# A nanobody against a GyrI-like protein from Methanobacterium

The target is a GyrI-like small molecule binding domain-containing protein from Methanobacterium, and the binder is a nanobody.

Target sequence: MSIEIGNRVFDGPHLLKDWDPLNFPSIYAILMKPDPKNEPESYQLLYICESSEFSELESGLDHPQYEYWFKEAGFKSNVYIGAHVMPNSTFEDRKLLKNALISMYEPVCNSQSNAP

Starting nanobody: QVQLQESGGGLVQPGGSLRLSCAASGRISSSDAMSWFRQAPGKEREFVATAHWGSGRIFYADSVQGRFTVSRDNAKNTVYLQMNSLKPEDTAVYYCAIINKRRISSGGEYWGQGTQVTVSS

A model of the two together, with the target as the first chain:
Amino acid sequence: MSIEIGNRVFDGPHLLKDWDPLNFPSIYAILMKPDPKNEPESYQLLYICESSEFSELESGLDHPQYEYWFKEAGFKSNVYIGAHVMPNSTFEDRKLLKNALISMYEPVCNSQSNAP
Amino acid sequence: QVQLQESGGGLVQPGGSLRLSCAASGRISSSDAMSWFRQAPGKEREFVATAHWGSGRIFYADSVQGRFTVSRDNAKNTVYLQMNSLKPEDTAVYYCAIINKRRISSGGEYWGQGTQVTVSS
């Protein structure tokens, strides 16, 4: 199963509560469904990060930002994750893609940390 | 349903300028952004610039910051990419896209066919 975000193919989306971090260089996209009852196939991007943010975590639910993702999503089973694996990428390669996706989508959980 | 048509590509010498246009047919919502991407041979498509329709915010990739400018003509549903101080590394097919941040993977993304920009002496 895959989803295209910013012309990149992401594996998923998977329910975050059922997802275990992978040990591959990646960009992760945290998503929610804005209208899960009426538009169950539509997602909104909450947060974009590169894989090092998950490297020491046993579960995606352990991420320091999970509380904010949950608040936006409304309930635990409305927090999703997609993974874009970037084999042989450097941290700077992943940072470049991350910043592009933040610019394209303005994810609410990324933008709030960048206020002046 | 939105359809996109890019125009304005061509051949130009280093240091020159080109203006690309992307015309959208159909409605553009406040959750949409009109974005420019480019793809050089053998490389992945990369982000160039975006203009958010609701907020009006405009963002640029670092590689084009200060050389490229995005503008909008709301009456024509058109976004322009003014490309100045062009370099050979700007050579690529340039694509326009509309991306809806609330409808990812459900008819919220539309792409144009691309227009070729070639910068060489």

The site on the target combines a helix bearing A100, S103, M104 and Y105, with E106 just beyond; an N-terminal stretch from I3 to R8; and a loop and strand from P34 to L45. The nanobody's framework and CDR2 meet the helix, while CDR3 reaches across to the strand. Numbering is sequential along each chain and follows no antibody scheme.

All structures and binding outcomes here are computed, not measured. Each step makes replacements in the best design so far, called the parent.

## CDR2 at the helix, CDR3 at the strand

Step 1 is T50F, in CDR2, where the threonine only grazes target S103 and M104. With T50F, the binder is predicted to hold the target far less firmly. No reliable pose emerges, so my explanation is an inference: there is probably too little room against the helix for a phenyl ring.

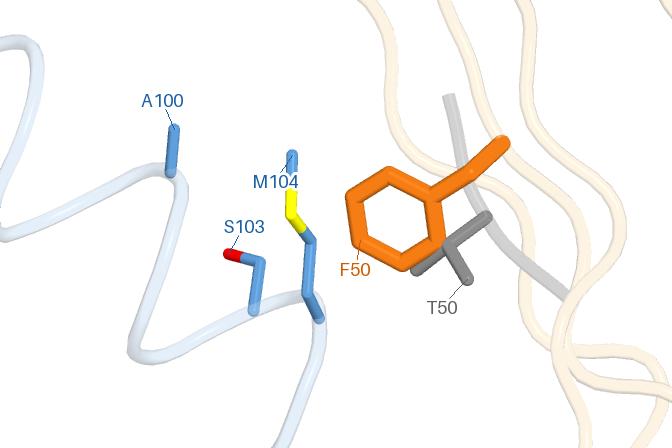
T50F beside target A100, S103 and M104, with the old side chain gray, the new one orange and target residues blue. Here and below, any dashes link polar atoms that lie close in one sampled model; the text goes by what most predictions agree on, which may be fewer bonds.

Step 2 pairs S55N with R102N. The CDR2 serine lies at the fringe of target E106, while the CDR3 arginine rests on target P34 and hydrogen-bonds to Q44. Predicted binding is essentially unaffected, and the parent stays. Binder N55 gains a hydrogen bond to target E106, but N102 only skims its surroundings, so a gain may offset a loss.

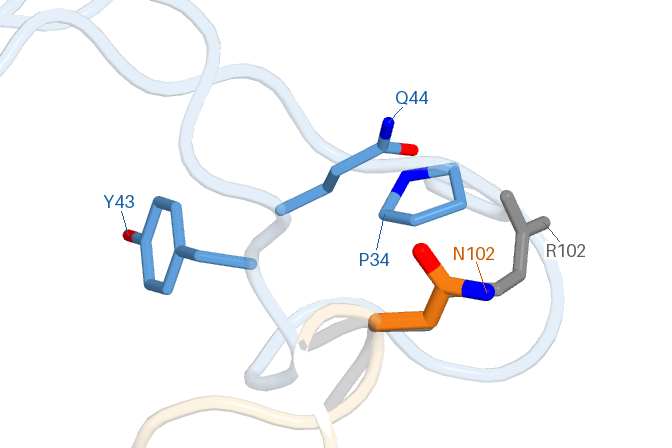
R102N beside target P34, Y43 and Q44.

Step 3 combines H52K and S105I. The histidine hydrogen-bonds to the backbone of target S103 and lies against Y105 and E106; the serine contacts target I3. In two words, the prediction is far worse. The complex cannot be placed with confidence. A flexible lysine may be a poor substitute for a compact polar ring, but the isoleucine could also be responsible.

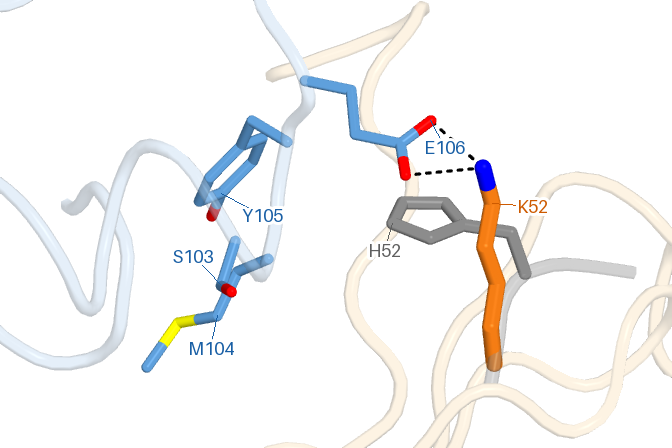
H52K beside target S103, M104, Y105 and E106.

Step 4 makes S105T alone, at that same serine against target I3. Against the parent, S105T is predicted to give a better binder, and it is carried forward. The threonine sits against target S42 instead. It keeps the hydroxyl and adds only a methyl group, which may adjust how the loop settles without demanding much space.

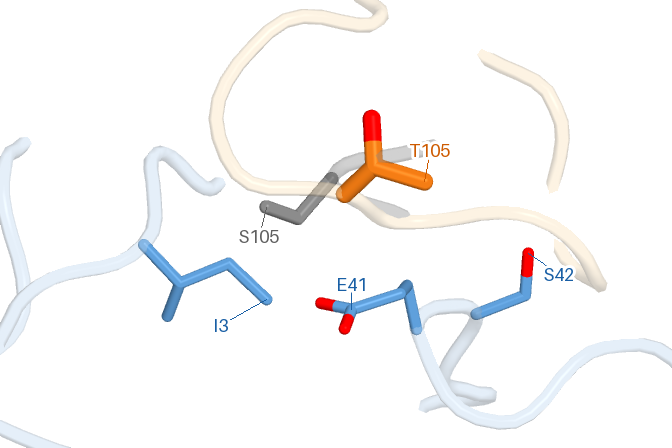
S105T beside target I3, E41 and S42.

Step 5 is I99L, at a CDR3 residue that leans on target M104 and Y105 in the new parent. The binder's modelled hold is about unchanged, and isoleucine stays. Leucine reaches the same partners, although binder H52 loses its packing against target M104. Either aliphatic shape seems able to cover this hydrophobic patch.

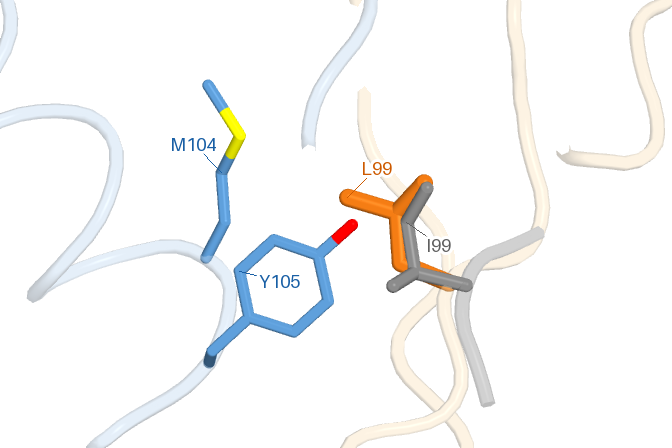
I99L beside target M104 and Y105.

Step 6 joins R103N to the reversion T105S. The arginine forms a salt bridge with target E39, and the threonine contacts target S42. In the prediction, the pair seems not to matter for binding and is not kept. Binder N103 hydrogen-bonds to target S42, and binder R102 gains a backbone hydrogen bond there, while the restored serine makes little contact. These bonds may compensate for the lost salt bridge and threonine packing.

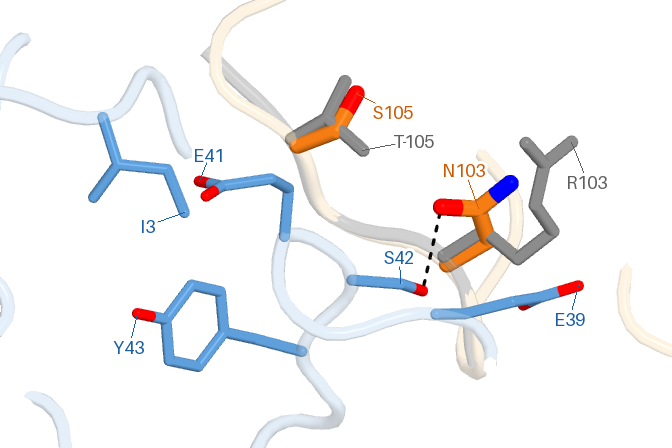
R103N and T105S beside target I3, E39, E41, S42 and Y43.

## Around target M104, Y105 and E106

Step 7 is A33M, in CDR1, where the alanine just reaches target M104. With A33M, the binder is expected to hold the target far less firmly. Methionine does pack against target M104 and Y105, and binder H52 gains a hydrogen bond to the target M104 backbone. But framework E44 loses its salt bridge to target R8, and framework F47 comes away from target A100 and S103. I suspect the longer side chain props the framework off the target, making the local gain expensive.

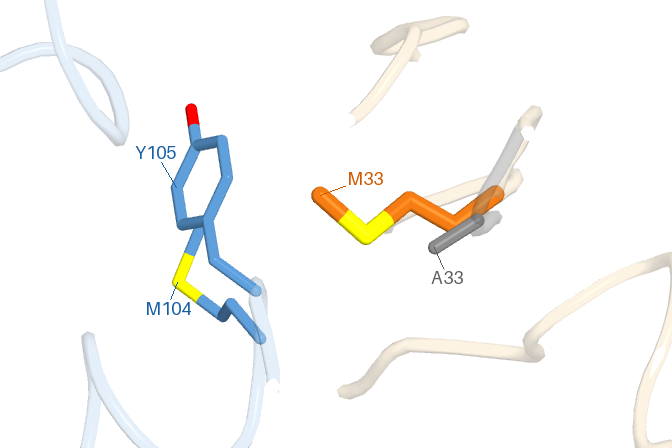
A33M beside target M104 and Y105.

Step 8 combines I104L and T105N. The isoleucine nestles among target I3, Y43, L45 and Y105, with its backbone hydrogen-bonded to that of Y43; the threonine rests on target S42. Predicted binding suffers badly. Leucine keeps the backbone bond but loses target I3, which the asparagine now contacts while bonding to the target E41 backbone. Binder E109 also loses its hydrogen bond to target Y105. Isoleucine's branching may fit this hollow better, though the two replacements cannot be separated.

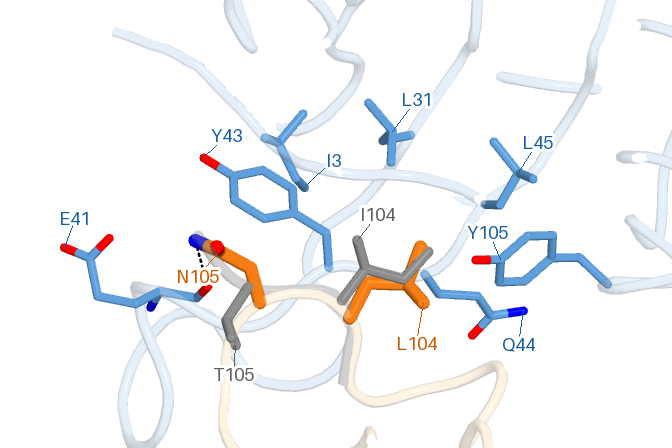
I104L and T105N among target I3, E41, Y43, L45 and Y105.

Step 9 makes K101R and S106V. The lysine lies along target Y105 and forms a salt bridge with E106, while the serine brushes target S2 and I3. In a word, the prediction is neutral, so the parent stands. Arginine retains the packing without the salt bridge, and valine remains peripheral. That ion pair seems dispensable, as salt bridges exposed to water often are.

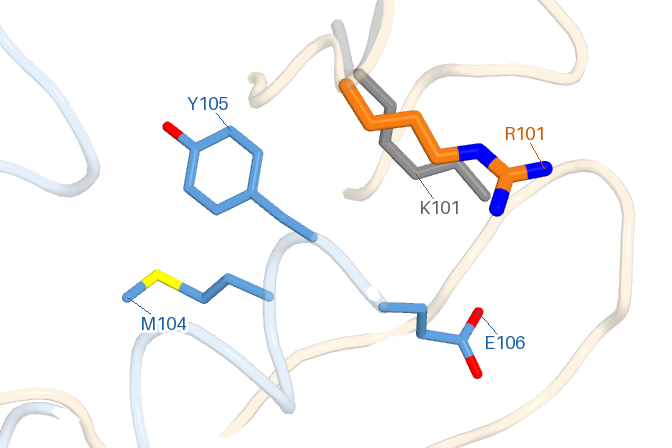
K101R beside target M104, Y105 and E106.

Step 10 pairs R57S with E109D. The arginine makes a salt bridge to target E106, and the glutamate hydrogen-bonds to target Y105. Against the parent, the pair is predicted to leave binding much the same, and it is not adopted. Serine still hydrogen-bonds to target E106, whereas the shorter aspartate scarcely reaches target Y105. Neither original interaction looks essential.

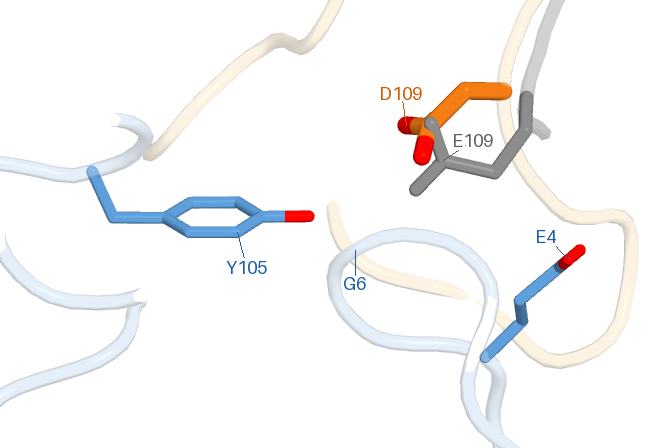
E109D beside target E4, G6 and Y105.

Step 11 brings in S35W and H52Y. The CDR1 serine is only just in contact with target M104. The histidine lies against target M104, Y105 and E106, hydrogen-bonding to E106 and the S103 backbone. With these replacements, the computed hold loosens greatly. There is no trustworthy pose to inspect, but either larger ring, or both, could plausibly crowd the helix.

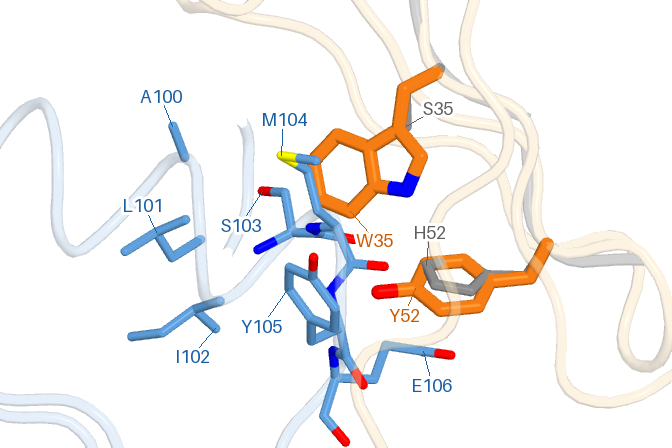
S35W and H52Y, laid onto the parent's pose, beside target residues A100 through E106.

## The N-terminal strand and the helix flank

Step 12 combines I104Q and E109I. The isoleucine occupies the hollow lined by target I3, Y43, L45 and Y105, and the glutamate bonds to that same Y105. The pair seems to hurt predicted binding. Binder Q104 keeps the backbone pairing and bonds to the target E4 backbone, but of its packing partners only target Y105 remains. Binder I109 lies against target E4 and G6, with a backbone hydrogen bond to E4. Putting a polar amide in a hydrophobic hollow is the likely cost, although this step does not isolate it.

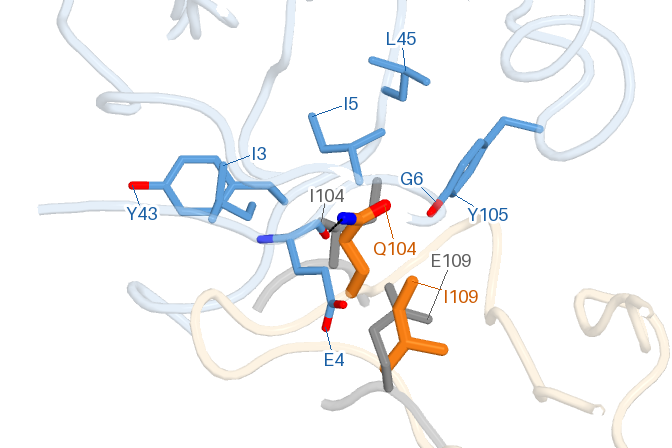
I104Q and E109I among target I3, E4, G6, Y43, L45 and Y105.

Step 13 is F59T, replacing a CDR2 ring that covers target S103 and E106. With F59T, the binder is predicted to hold the target about as firmly, and phenylalanine stays. Threonine makes only glancing contact with target S103, which suggests that the ring's packing contributes little on this polar flank.

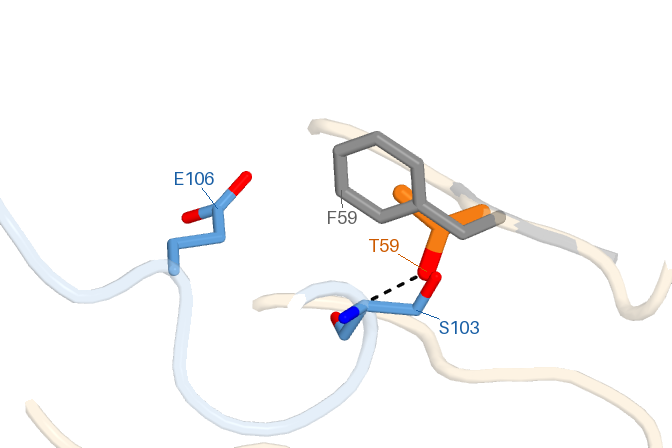
F59T beside target S103 and E106.

## CDR3 along target E41 to Q44

Step 14 makes R102Y and E109Q. The arginine contacts target P34 and hydrogen-bonds to Q44, while the glutamate bonds to target Y105. Predicted binding improves, and both replacements enter the parent. The tyrosine lies against target Q44. The glutamine packs against target E4 and makes a backbone hydrogen bond to it, and framework F37 and R45 form new interactions with target N7. Removing a negative charge near target E4 may relieve repulsion, but either replacement could account for the gain.

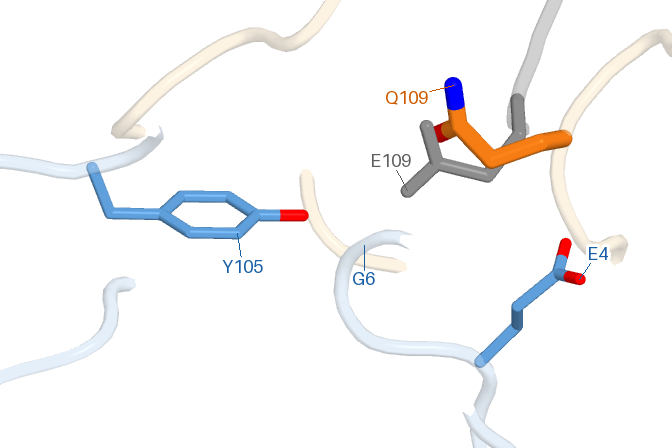
E109Q beside target E4, G6 and Y105.

Step 15 is Y102F, which takes the hydroxyl off the ring lying against target Q44. I would sum up the prediction as neutral, and tyrosine stays. Phenylalanine makes the same contact, so the hydroxyl appears to add little.

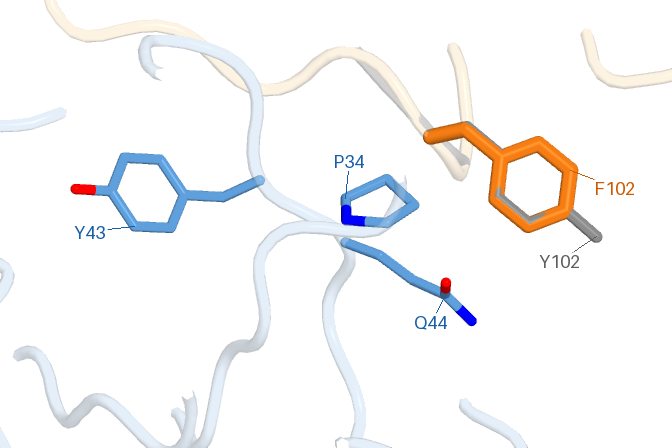
Y102F beside target P34, Y43 and Q44.

Step 16 couples the reversion Y102R with T105G. The tyrosine rests on target Q44 and the threonine on target S42. Against the parent, this is predicted to give a better binder, and both replacements are kept. Arginine recovers its hydrogen bond to target Q44. Glycine itself touches very little, but binder I104 now reaches target Q44 and binder S106 meets target E41, although binder I99 loses target M104 and binder Q109 its backbone bond to target E4. Glycine's size and flexibility may let its neighbours settle closer, with the caveat that the arginine changed too.

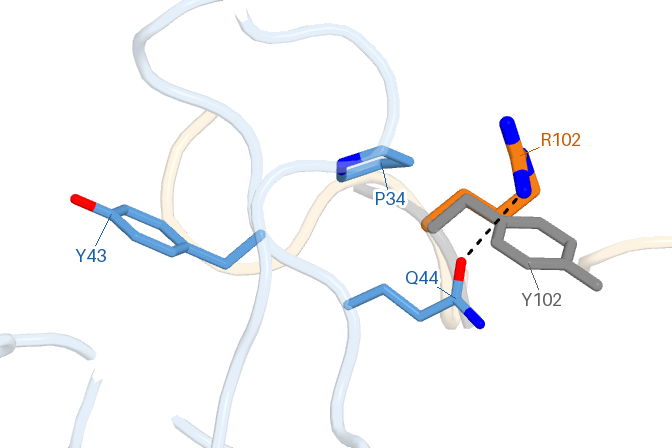
Y102R beside target P34, Y43 and Q44.

Step 17 is G105E, where the glycine only skirts target I3, E4 and E41. With G105E, the binder's predicted hold loosens, so glycine stays. Glutamate packs against target S42 and hydrogen-bonds to it, but binder R102 and I104 lose their respective bond and packing with target Q44, and binder H52 loses its packing against target Y105. I infer that the long side chain displaces the loop, and its charge may also suit this acidic neighbourhood poorly.

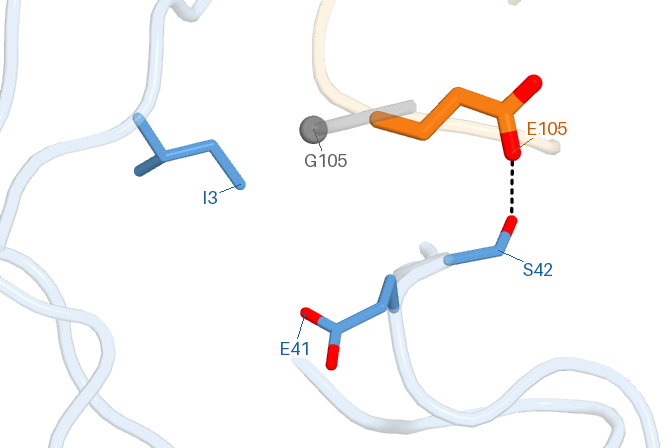
G105E beside target I3, E41 and S42.

## The whole interface

The best design comes from step 16 and differs from the start by S105G and E109Q. It is predicted to bind far better than the starting nanobody, and its interface is modelled with confidence.

Final nanobody: QVQLQESGGGLVQPGGSLRLSCAASGRISSSDAMSWFRQAPGKEREFVATAHWGSGRIFYADSVQGRFTVSRDNAKNTVYLQMNSLKPEDTAVYYCAIINKRRIGSGGQYWGQGTQVTVSS

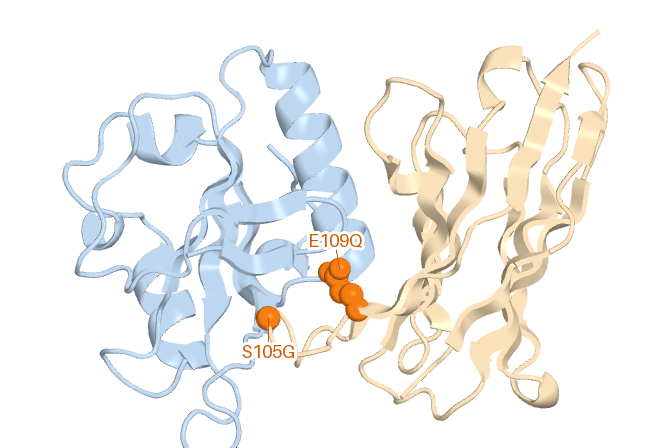
The final complex, with the target pale blue, the binder pale orange and the changed positions, S105G and E109Q, as orange spheres.

The predictions favor a hydrophobic anchor at binder position 104, with isoleucine set among target I3, Y43, Q44, L45 and Y105 and its backbone paired with Y43. Leucine and glutamine both appear in poorer designs, though each came with another replacement. Next door, binder position 105 favors something compact, glycine or threonine, and disfavors glutamate. Neutral glutamine at binder 109 suits the approach to target E4 and G6, and arginine at binder 102 supplies a hydrogen bond to target Q44, although neither benefit is isolated and an aromatic ring is also accommodated at 102.

At the target helix, the predictions favor keeping binder H52, a compact ring that can hydrogen-bond, and small side chains at binder 33, 35 and 50. Every design that adds bulk at these positions fares far worse. Binder 99 accepts isoleucine or leucine. Framework F37 and F47 cover target M104 and framework E44 pairs with target R8, though none of these is varied. Binder 55, 57, 59, 101, 103 and 106 look more forgiving. The things to avoid are crowding the helix, making the anchor polar, and adding a local contact at the expense of how the rest of the nanobody sits.